Interviewer: What surface does this nanobody cover?

Designer: A mostly helical patch on 6-carboxy-5,6,7,8-tetrahydropterin synthase from Nitrospirota, where two prolines and a tryptophan lie among polar and charged residues. All structures and binding effects here are computed, not measured.

Interviewer: Each chain is numbered sequentially, without antibody numbering.

The target is: MYEIKVITTISAAHSLRNYPGDCKNIHGHNYKVEVVMQSEGLDNLGMAIDFRMLRQEIERLLQTLDHTYINDKPPFDTINPTAENLSQWIYDTLSKKLNRDIARVCRVNVWENENSSASYFD

The starting binder is: EVQLVESGGGVVQPGGSLRLSCAASGFTVDGTTMYWYRQAAGIERELIASIFNERMIAYVDSVKGRFTISRDNSENTMYLQMNSLRAEDTGLYYCAAFVDNEDDDSPPYEEYWGQGTLVTVSS

Modelled complex:
């Protein structure tokens, strides 16, 4: 088995609805997003997946959040944009675009800062 | 072309049940945020439920525990199961979707609406 990892960053604002503290107010993060794919094999060039193609798909999704207020983007117009919910949304969205016979998205990590992250996998 | 078609409305007694359907065409419901709204006479439409997938669902407080939003990806259809219906649930029920048109640059998402289906709760 091979694991292939791409890390990218975005800067975005959010607020947490009904939170009893300062996070209910608009505030920003420099999010680090790590997408991990798992592959059972390699192509005839010895690659599990083309990093350039993988990065392009990840960036196409994440630029919809970059420099935005995440609470305006569905589904976060109704669901709190926590790191947990972001990680699941990214996982589910990218899996539909990237999964193929021998390779799949296996984990998404979302870091709100250097010390705190949430992951979704399954 | 994107279309949303609601069905399943009707007249029901208080405490009764109805199941609304929202048949979608022109996009795939899997991976699309979809909504149910209702509108009583003379009042603005109100959001009552939303779904992105089975783990990312939201309800307004007035319908929690009574209404269940779901979808069937193989039928490309969203549902609203409405139980324990009350007179105040009477209204026109609309489905809506924010569809990502990957071929259209501006805006990247467009909001689409169905025609509505009437639910009347009366004794």
């Amino acid at each position: 088995m091979y694991e292939i990892k791409v890390i990218t960053t975005i800067s975005a604002a959010h607020s947490l609805r009904n939170y009893p503290g300062d996070c209910k107010n608009i505030h920003g993060h420099n999010y680090k997003v790590e997408v991990v794919m798992q592959s059972e094999g390699l192509d005839n060039l010895g690659m599990a997946i083309d990093f350039r193609m993988l990065r392009q798909e990840i960036e196409r999704l994440l630029q919809t959040l970059d420099h935005t207020y995440i609470n305006d983007k569905p589904p976060f117009d109704t669901i709190n944009p926590t790191a947990e919910n972001l990680s699941q949304w990214i996982y589910d969205t990218l899996s539909k675009k990237l999964n193929r016979d021998i390779a799949r998205v296996c984990r998404v990590n979302v870091w709100e800062n250097e010390n705190s992250s949430a992951s979704y996998f399954d | 072309e994107v279309q949303l078609v609601e069905s399943g409305g009707g007249v029901v007694q208080p405490g009764g049940s109805l199941r609304l359907s929202c048949a979608a065409s022109g996009f795939t419901v899997d991976g699309t945020t979809m909504y149910w709204y209702r509108q009583a006479a003379g009042i603005e439409r109100e959001l009552i439920a939303s779904i992105f997938n089975e783990r990312m669902i939201a309800y307004v407080d007035s319908v929690k525990g009574r209404f269940t939003i779901s979808r069937d990806n193989s039928e490309n259809t969203m549902y609203l199961q409405m139980n324990s219906l009350r007179a105040e649930d009477t209204g026109l029920y609309y489905c809506a979707a924010f569809v990502d048109n990957e071929d259209d640059d501006s805006p990247p998402y467009e909001e689409y609406w169905g025609q509505g289906t009437l639910v009347t709760v009366s004794s």

What about changing binder Tyr35 to Asn and Ala58 to Gln?

Designer: Tyr35, in CDR1, packs and hydrogen-bonds with target Asp77, while Ala58, in CDR2, rests against target Thr78. The pair is expected to hurt badly. No reliable binding arrangement emerges, and neither change can be blamed alone.

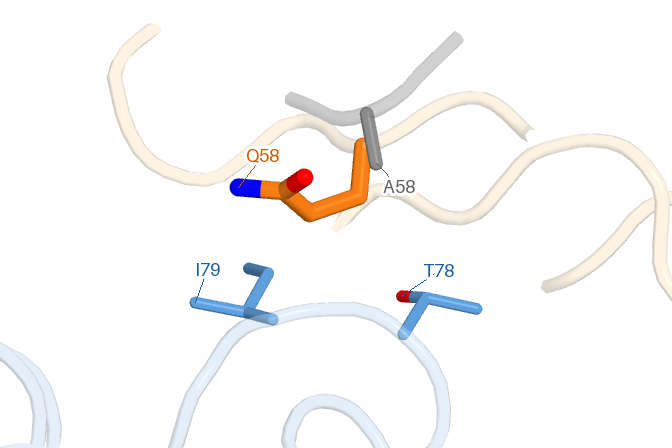
Ala58 to Gln near target Thr78 and Ile79, with the old side chain gray, the new one orange and target residues blue. Dashes in these pictures mark polar contacts in a single prediction; the text goes by what most predictions agree on, which may be fewer bonds.

Interviewer: And Met56 to Gly with Ala58 to Val?

Designer: Met56, in CDR2, touches target Phe76, Ile79, Asn85, Gln88 and Trp89, and Ala58 meets Thr78. This variant is expected to hurt. Glycine only grazes Gln88, valine makes no lasting contact, and the binder shifts, plausibly for want of methionine's broad packing.

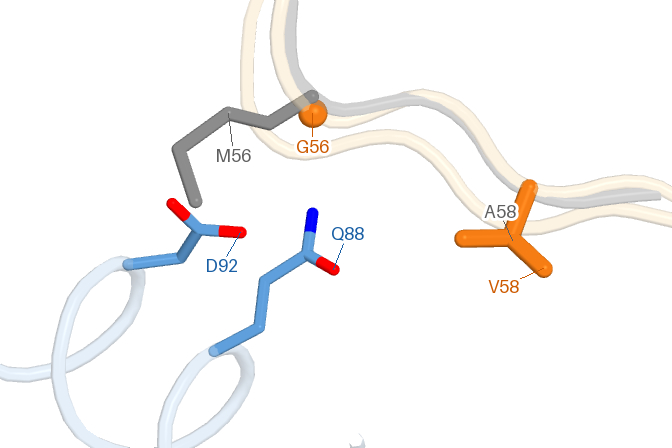
Met56 to Gly and Ala58 to Val near target Gln88 and Asp92, with the old binder laid onto the new pose.

Interviewer: What does Phe98 to Tyr do?

Designer: This CDR3 ring lies against target Pro74. The change is expected to make little difference. Tyrosine keeps the contact, presumably because either ring suits the proline.

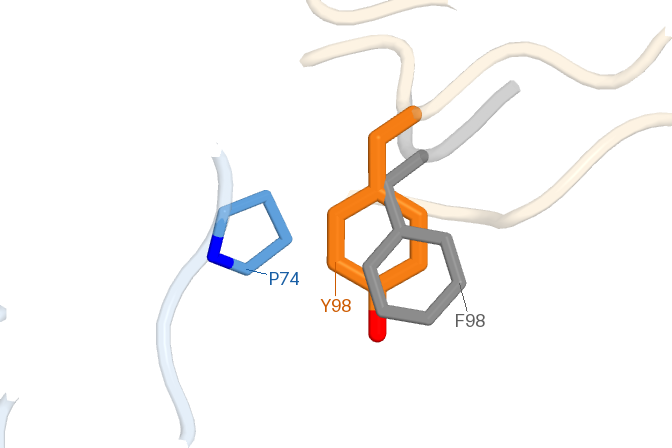
Phe98 to Tyr beside target Pro74.

Interviewer: Suppose Arg55 goes to Leu and Phe98 to Trp?

Designer: Arg55, in CDR2, leans on target Gln88 and hydrogen-bonds to Tyr120, while Phe98 covers Pro74. Together the changes are expected to hurt. Tryptophan still meets Pro74, but leucine hardly reaches Gln88 and cannot make the hydrogen bond, which may be the cost.

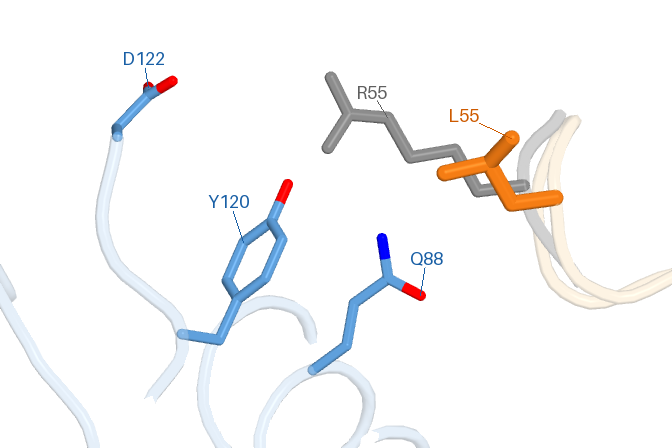
Arg55 to Leu near target Gln88, Tyr120 and Asp122.

Interviewer: How about Ser50 to Pro, Phe52 to Val and Phe98 to Tyr?

Designer: In CDR2, Ser50 hydrogen-bonds to target Thr78 and Phe52 sits against Pro75 and Trp89; Phe98 again meets Pro74. The combination is expected to hurt severely, leaving no dependable pose. Since Tyr98 alone is tolerated, suspicion falls on the CDR2 changes, which remove a hydroxyl and a ring.

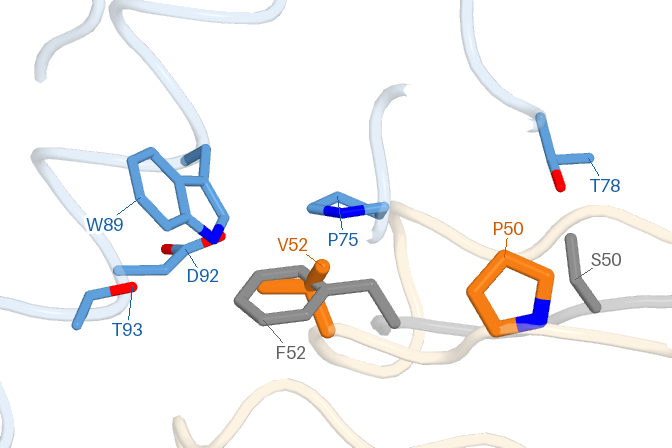
Phe52 to Val and Ser50 to Pro near target Pro75, Thr78 and Trp89.

Interviewer: And Ala58 to Ser?

Designer: Alanine's methyl touches target Thr78. Serine is expected neither to help nor to hurt. It keeps the packing and adds a hydrogen bond to the Thr78 backbone, perhaps just repaying the cost of taking its hydroxyl out of water.

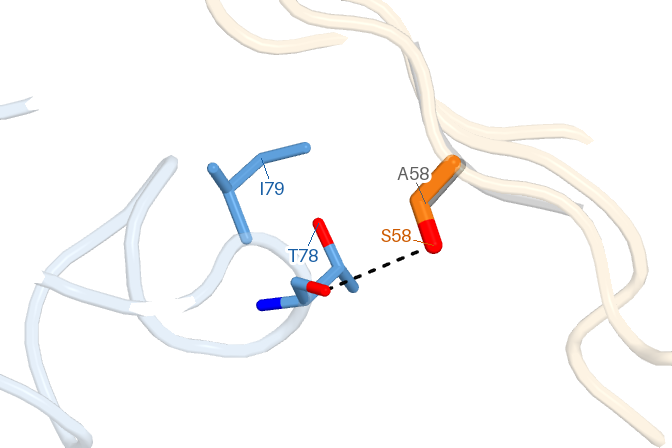
Ala58 to Ser beside target Thr78 and Ile79.

Interviewer: What of Thr33 to Glu, Tyr35 to Val and Glu102 to Gln?

Designer: Thr33, in CDR1, contacts target Pro74 and Pro75, Tyr35 bonds to Asp77, and Glu102, in CDR3, forms a salt bridge with Lys97. These changes are expected to hurt greatly. The binder cannot be placed with confidence, possibly because several contacts are disturbed at once.

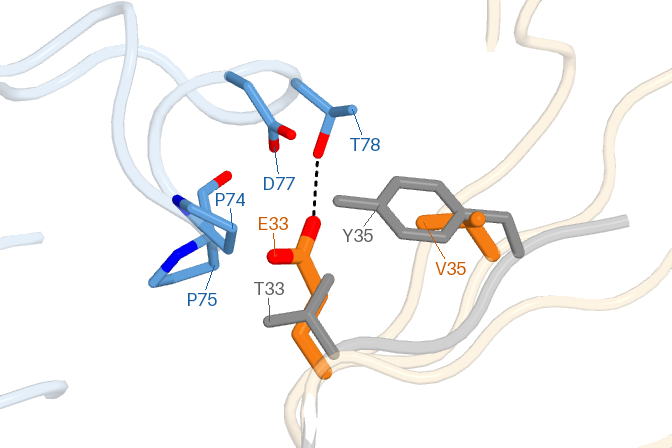
Thr33 to Glu and Tyr35 to Val near target Pro74, Pro75, Asp77 and Thr78.

Interviewer: How does Phe52 to Tyr fare?

Designer: Phe52 rests on target Pro75 and Trp89. The expected effect is about neutral. Tyrosine keeps both contacts, although binder Arg55 and Met56 lose some packing, so either ring seems acceptable.

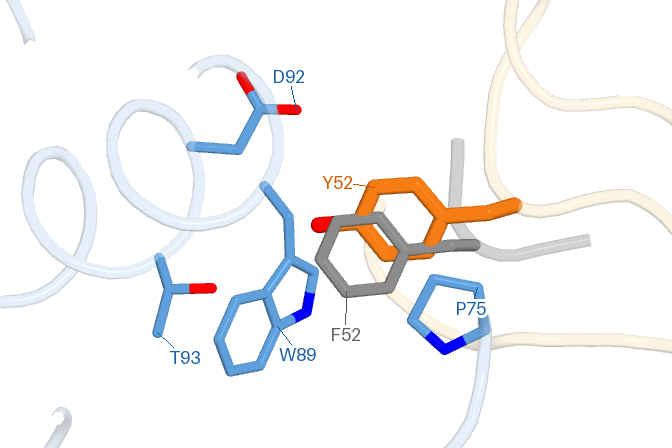
Phe52 to Tyr near target Pro75, Trp89, Asp92 and Thr93.

Interviewer: And Ser50 to His?

Designer: Ser50 both packs and hydrogen-bonds with target Thr78. This single change is expected to hurt badly. No trustworthy pose remains, probably because a ring cannot fit where the small hydroxyl sits.

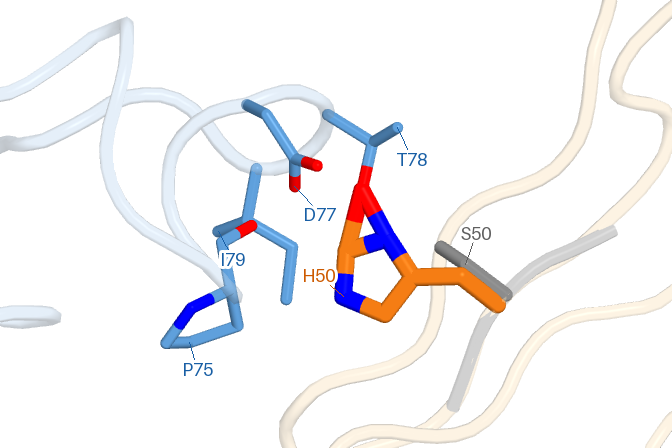
Ser50 to His near target Pro75, Asp77, Thr78 and Ile79.

Interviewer: What about Arg55 to Ile?

Designer: Arginine reaches target Gln88 and Tyr120. Isoleucine is expected to hurt. Like leucine, it just brushes Gln88 and loses the Tyr120 bond, suggesting that length and a polar tip matter.

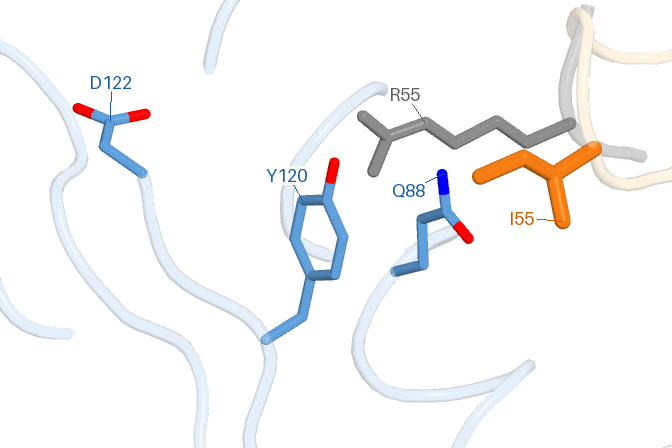
Arg55 to Ile near target Gln88, Tyr120 and Asp122.

Interviewer: And Arg55 to Lys, Phe98 to Leu and Tyr109 to Arg?

Designer: Arg55 has those same partners, Phe98 meets target Pro74, and Tyr109, in CDR3, has no consistent contact. The set is expected to hurt. Lysine preserves arginine's contacts, leucine still meets Pro74, and Arg109 skims that proline, so the contacts don't explain the decline.

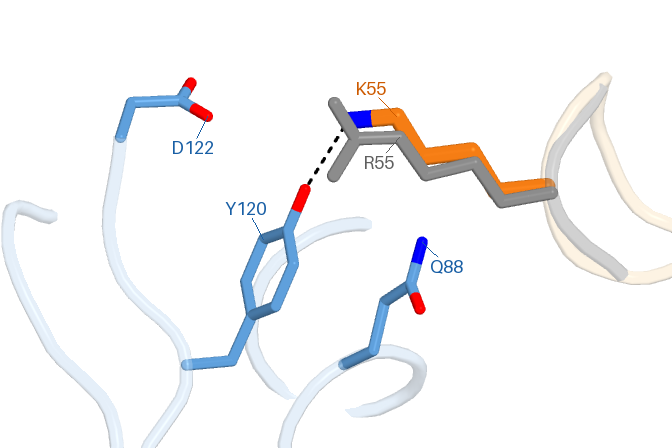
Arg55 to Lys near target Gln88, Tyr120 and Asp122.

Interviewer: What happens with Asp105 to Pro and Pro107 to Ser?

Designer: Neither CDR3 residue steadily touches the target. The pair is expected to help, replacing the starting binder as the best design so far. The new residues make no lasting contact either, and binder Glu102 loses its bridge to target Lys97. Moving the proline may favor a useful loop shape, but the contacts offer no explanation.

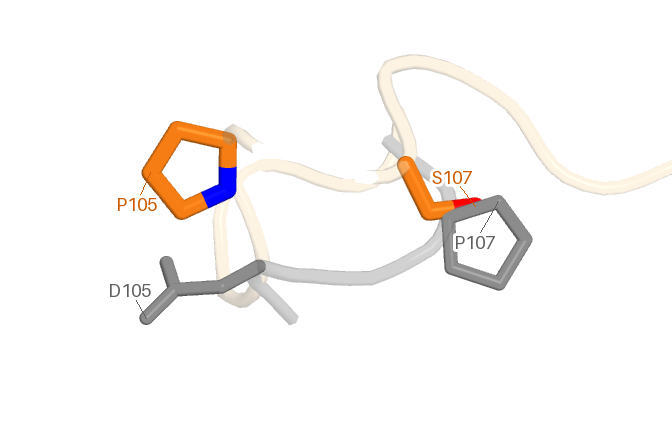
Asp105 to Pro and Pro107 to Ser, with no target residue close enough to draw.

Interviewer: On that design, what about Gly31 to Tyr?

Designer: Gly31, in CDR1, lightly touches target Lys96. The change is expected to hurt, so glycine stays. Tyrosine packs against Asp92 and Lys96, and that added contact leaves the setback unexplained.

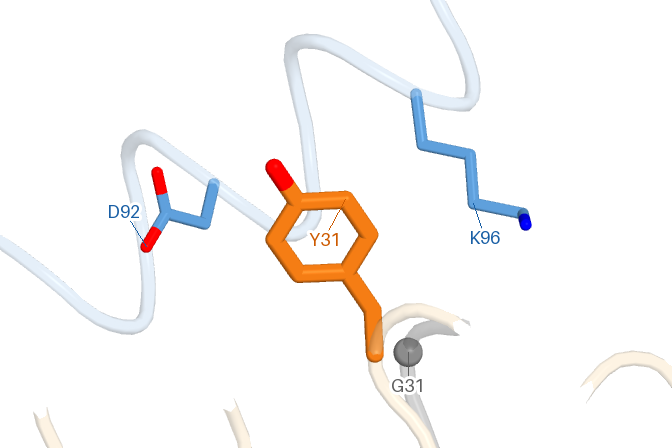
Gly31 to Tyr beside target Asp92 and Lys96.

Interviewer: And Tyr35 to Gly, Phe52 to Ile and Arg55 to Gln?

Designer: Here Tyr35 contacts target Asp77 and Thr78, Phe52 meets Pro75 and Trp89, and Arg55 touches Gln88. This variant is expected to hurt severely. It has no convincing pose, plausibly because both rings are gone, though no change is isolated.

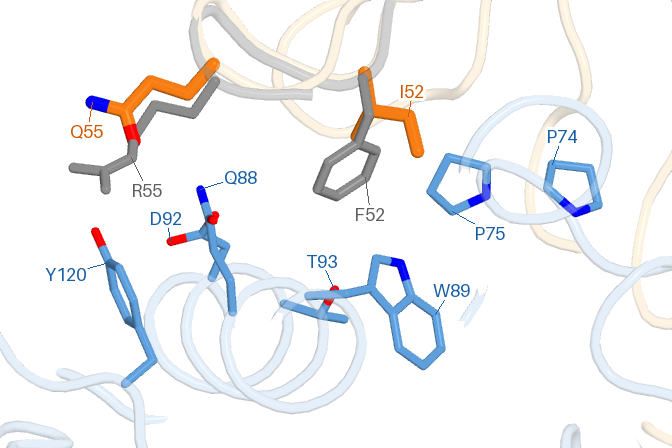
Phe52 to Ile and Arg55 to Gln near target Pro75, Gln88 and Trp89, with the variant laid onto the earlier design's pose.

Interviewer: How about Gly31 to Tyr, Phe98 to Tyr and Asp104 to Ser?

Designer: Gly31 grazes target Lys96, Phe98 covers Pro74, and Asp104, in CDR3, has no steady partner. Together they are expected to help, and all three carry forward. Tyr31 meets Asp92, Tyr98 keeps Pro74, and Ser104 brushes Arg60. Binder Thr28 and Thr32 gain hydrogen bonds to target Lys96, while Phe52 leaves Pro75 and Arg55 leaves Gln88. Neither tyrosine is favored alone, so the gain may come from Ser104 or from the combination.

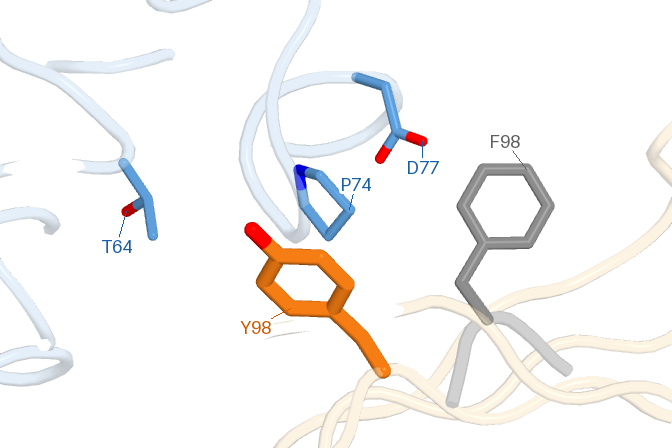
Phe98 to Tyr near target Thr64, Pro74 and Asp77.

Interviewer: And Asp100 to Trp?

Designer: Asp100, in CDR3, forms salt bridges with target Arg60 and Lys97 but lies near the like-charged Glu57. Tryptophan is expected to help, and it is kept. It packs against Arg60, Leu61 and Lys97. Binder Glu102 gains a bridge to Arg60, Pro108 moves from target Gln63 to Thr64, and Phe52 regains Pro75. The ring probably removes a repulsion while covering the leucine and the nonpolar stems of the basic residues.

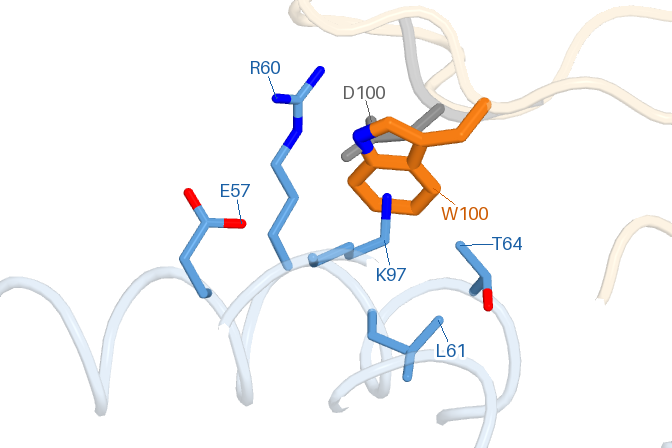
Asp100 to Trp near target Glu57, Arg60, Leu61, Thr64 and Lys97.

Interviewer: Which design is best overall?

Designer: That one, with Tyr31, Tyr98, Trp100, Ser104, Pro105 and Ser107. Relative to the start, these changes together are expected to help greatly, and the interface is predicted with confidence.

Its sequence is: EVQLVESGGGVVQPGGSLRLSCAASGFTVDYTTMYWYRQAAGIERELIASIFNERMIAYVDSVKGRFTISRDNSENTMYLQMNSLRAEDTGLYYCAAYVWNEDSPSSPYEEYWGQGTLVTVSS

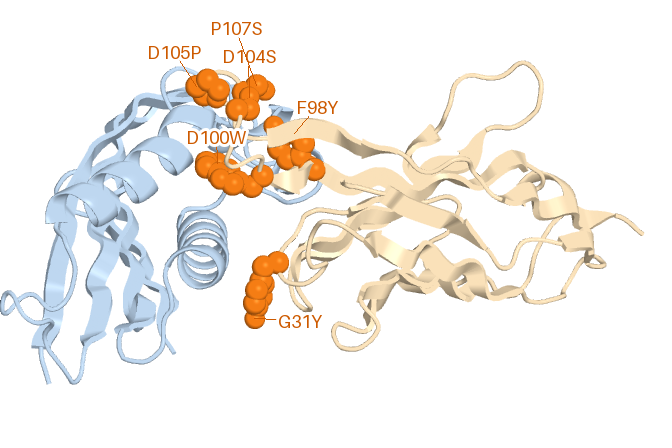
The final complex, with the target pale blue, the binder pale orange and side chains that differ from the start as orange spheres.

Interviewer: So what does this target want from a binder?

Designer: The predictions favor aromatic rings at binder positions 35, 52 and 98, around target Pro74, Pro75 and Trp89, with Tyr35 also bonding to Asp77. They favor small residues facing target Thr78, serine at 50 and alanine or serine at 58, and a long hydrophobic side chain like methionine at 56. In the best model, polar CDR1 residues hold target Lys96, while binder Trp100 covers Arg60, Leu61 and Lys97 and Glu102 supplies salt bridges.

They disfavor bulk at 50, branched hydrophobic residues at 55, and combinations that strip the ring from 35 or 52. An added contact alone guarantees no predicted gain, so judge each change alongside the others.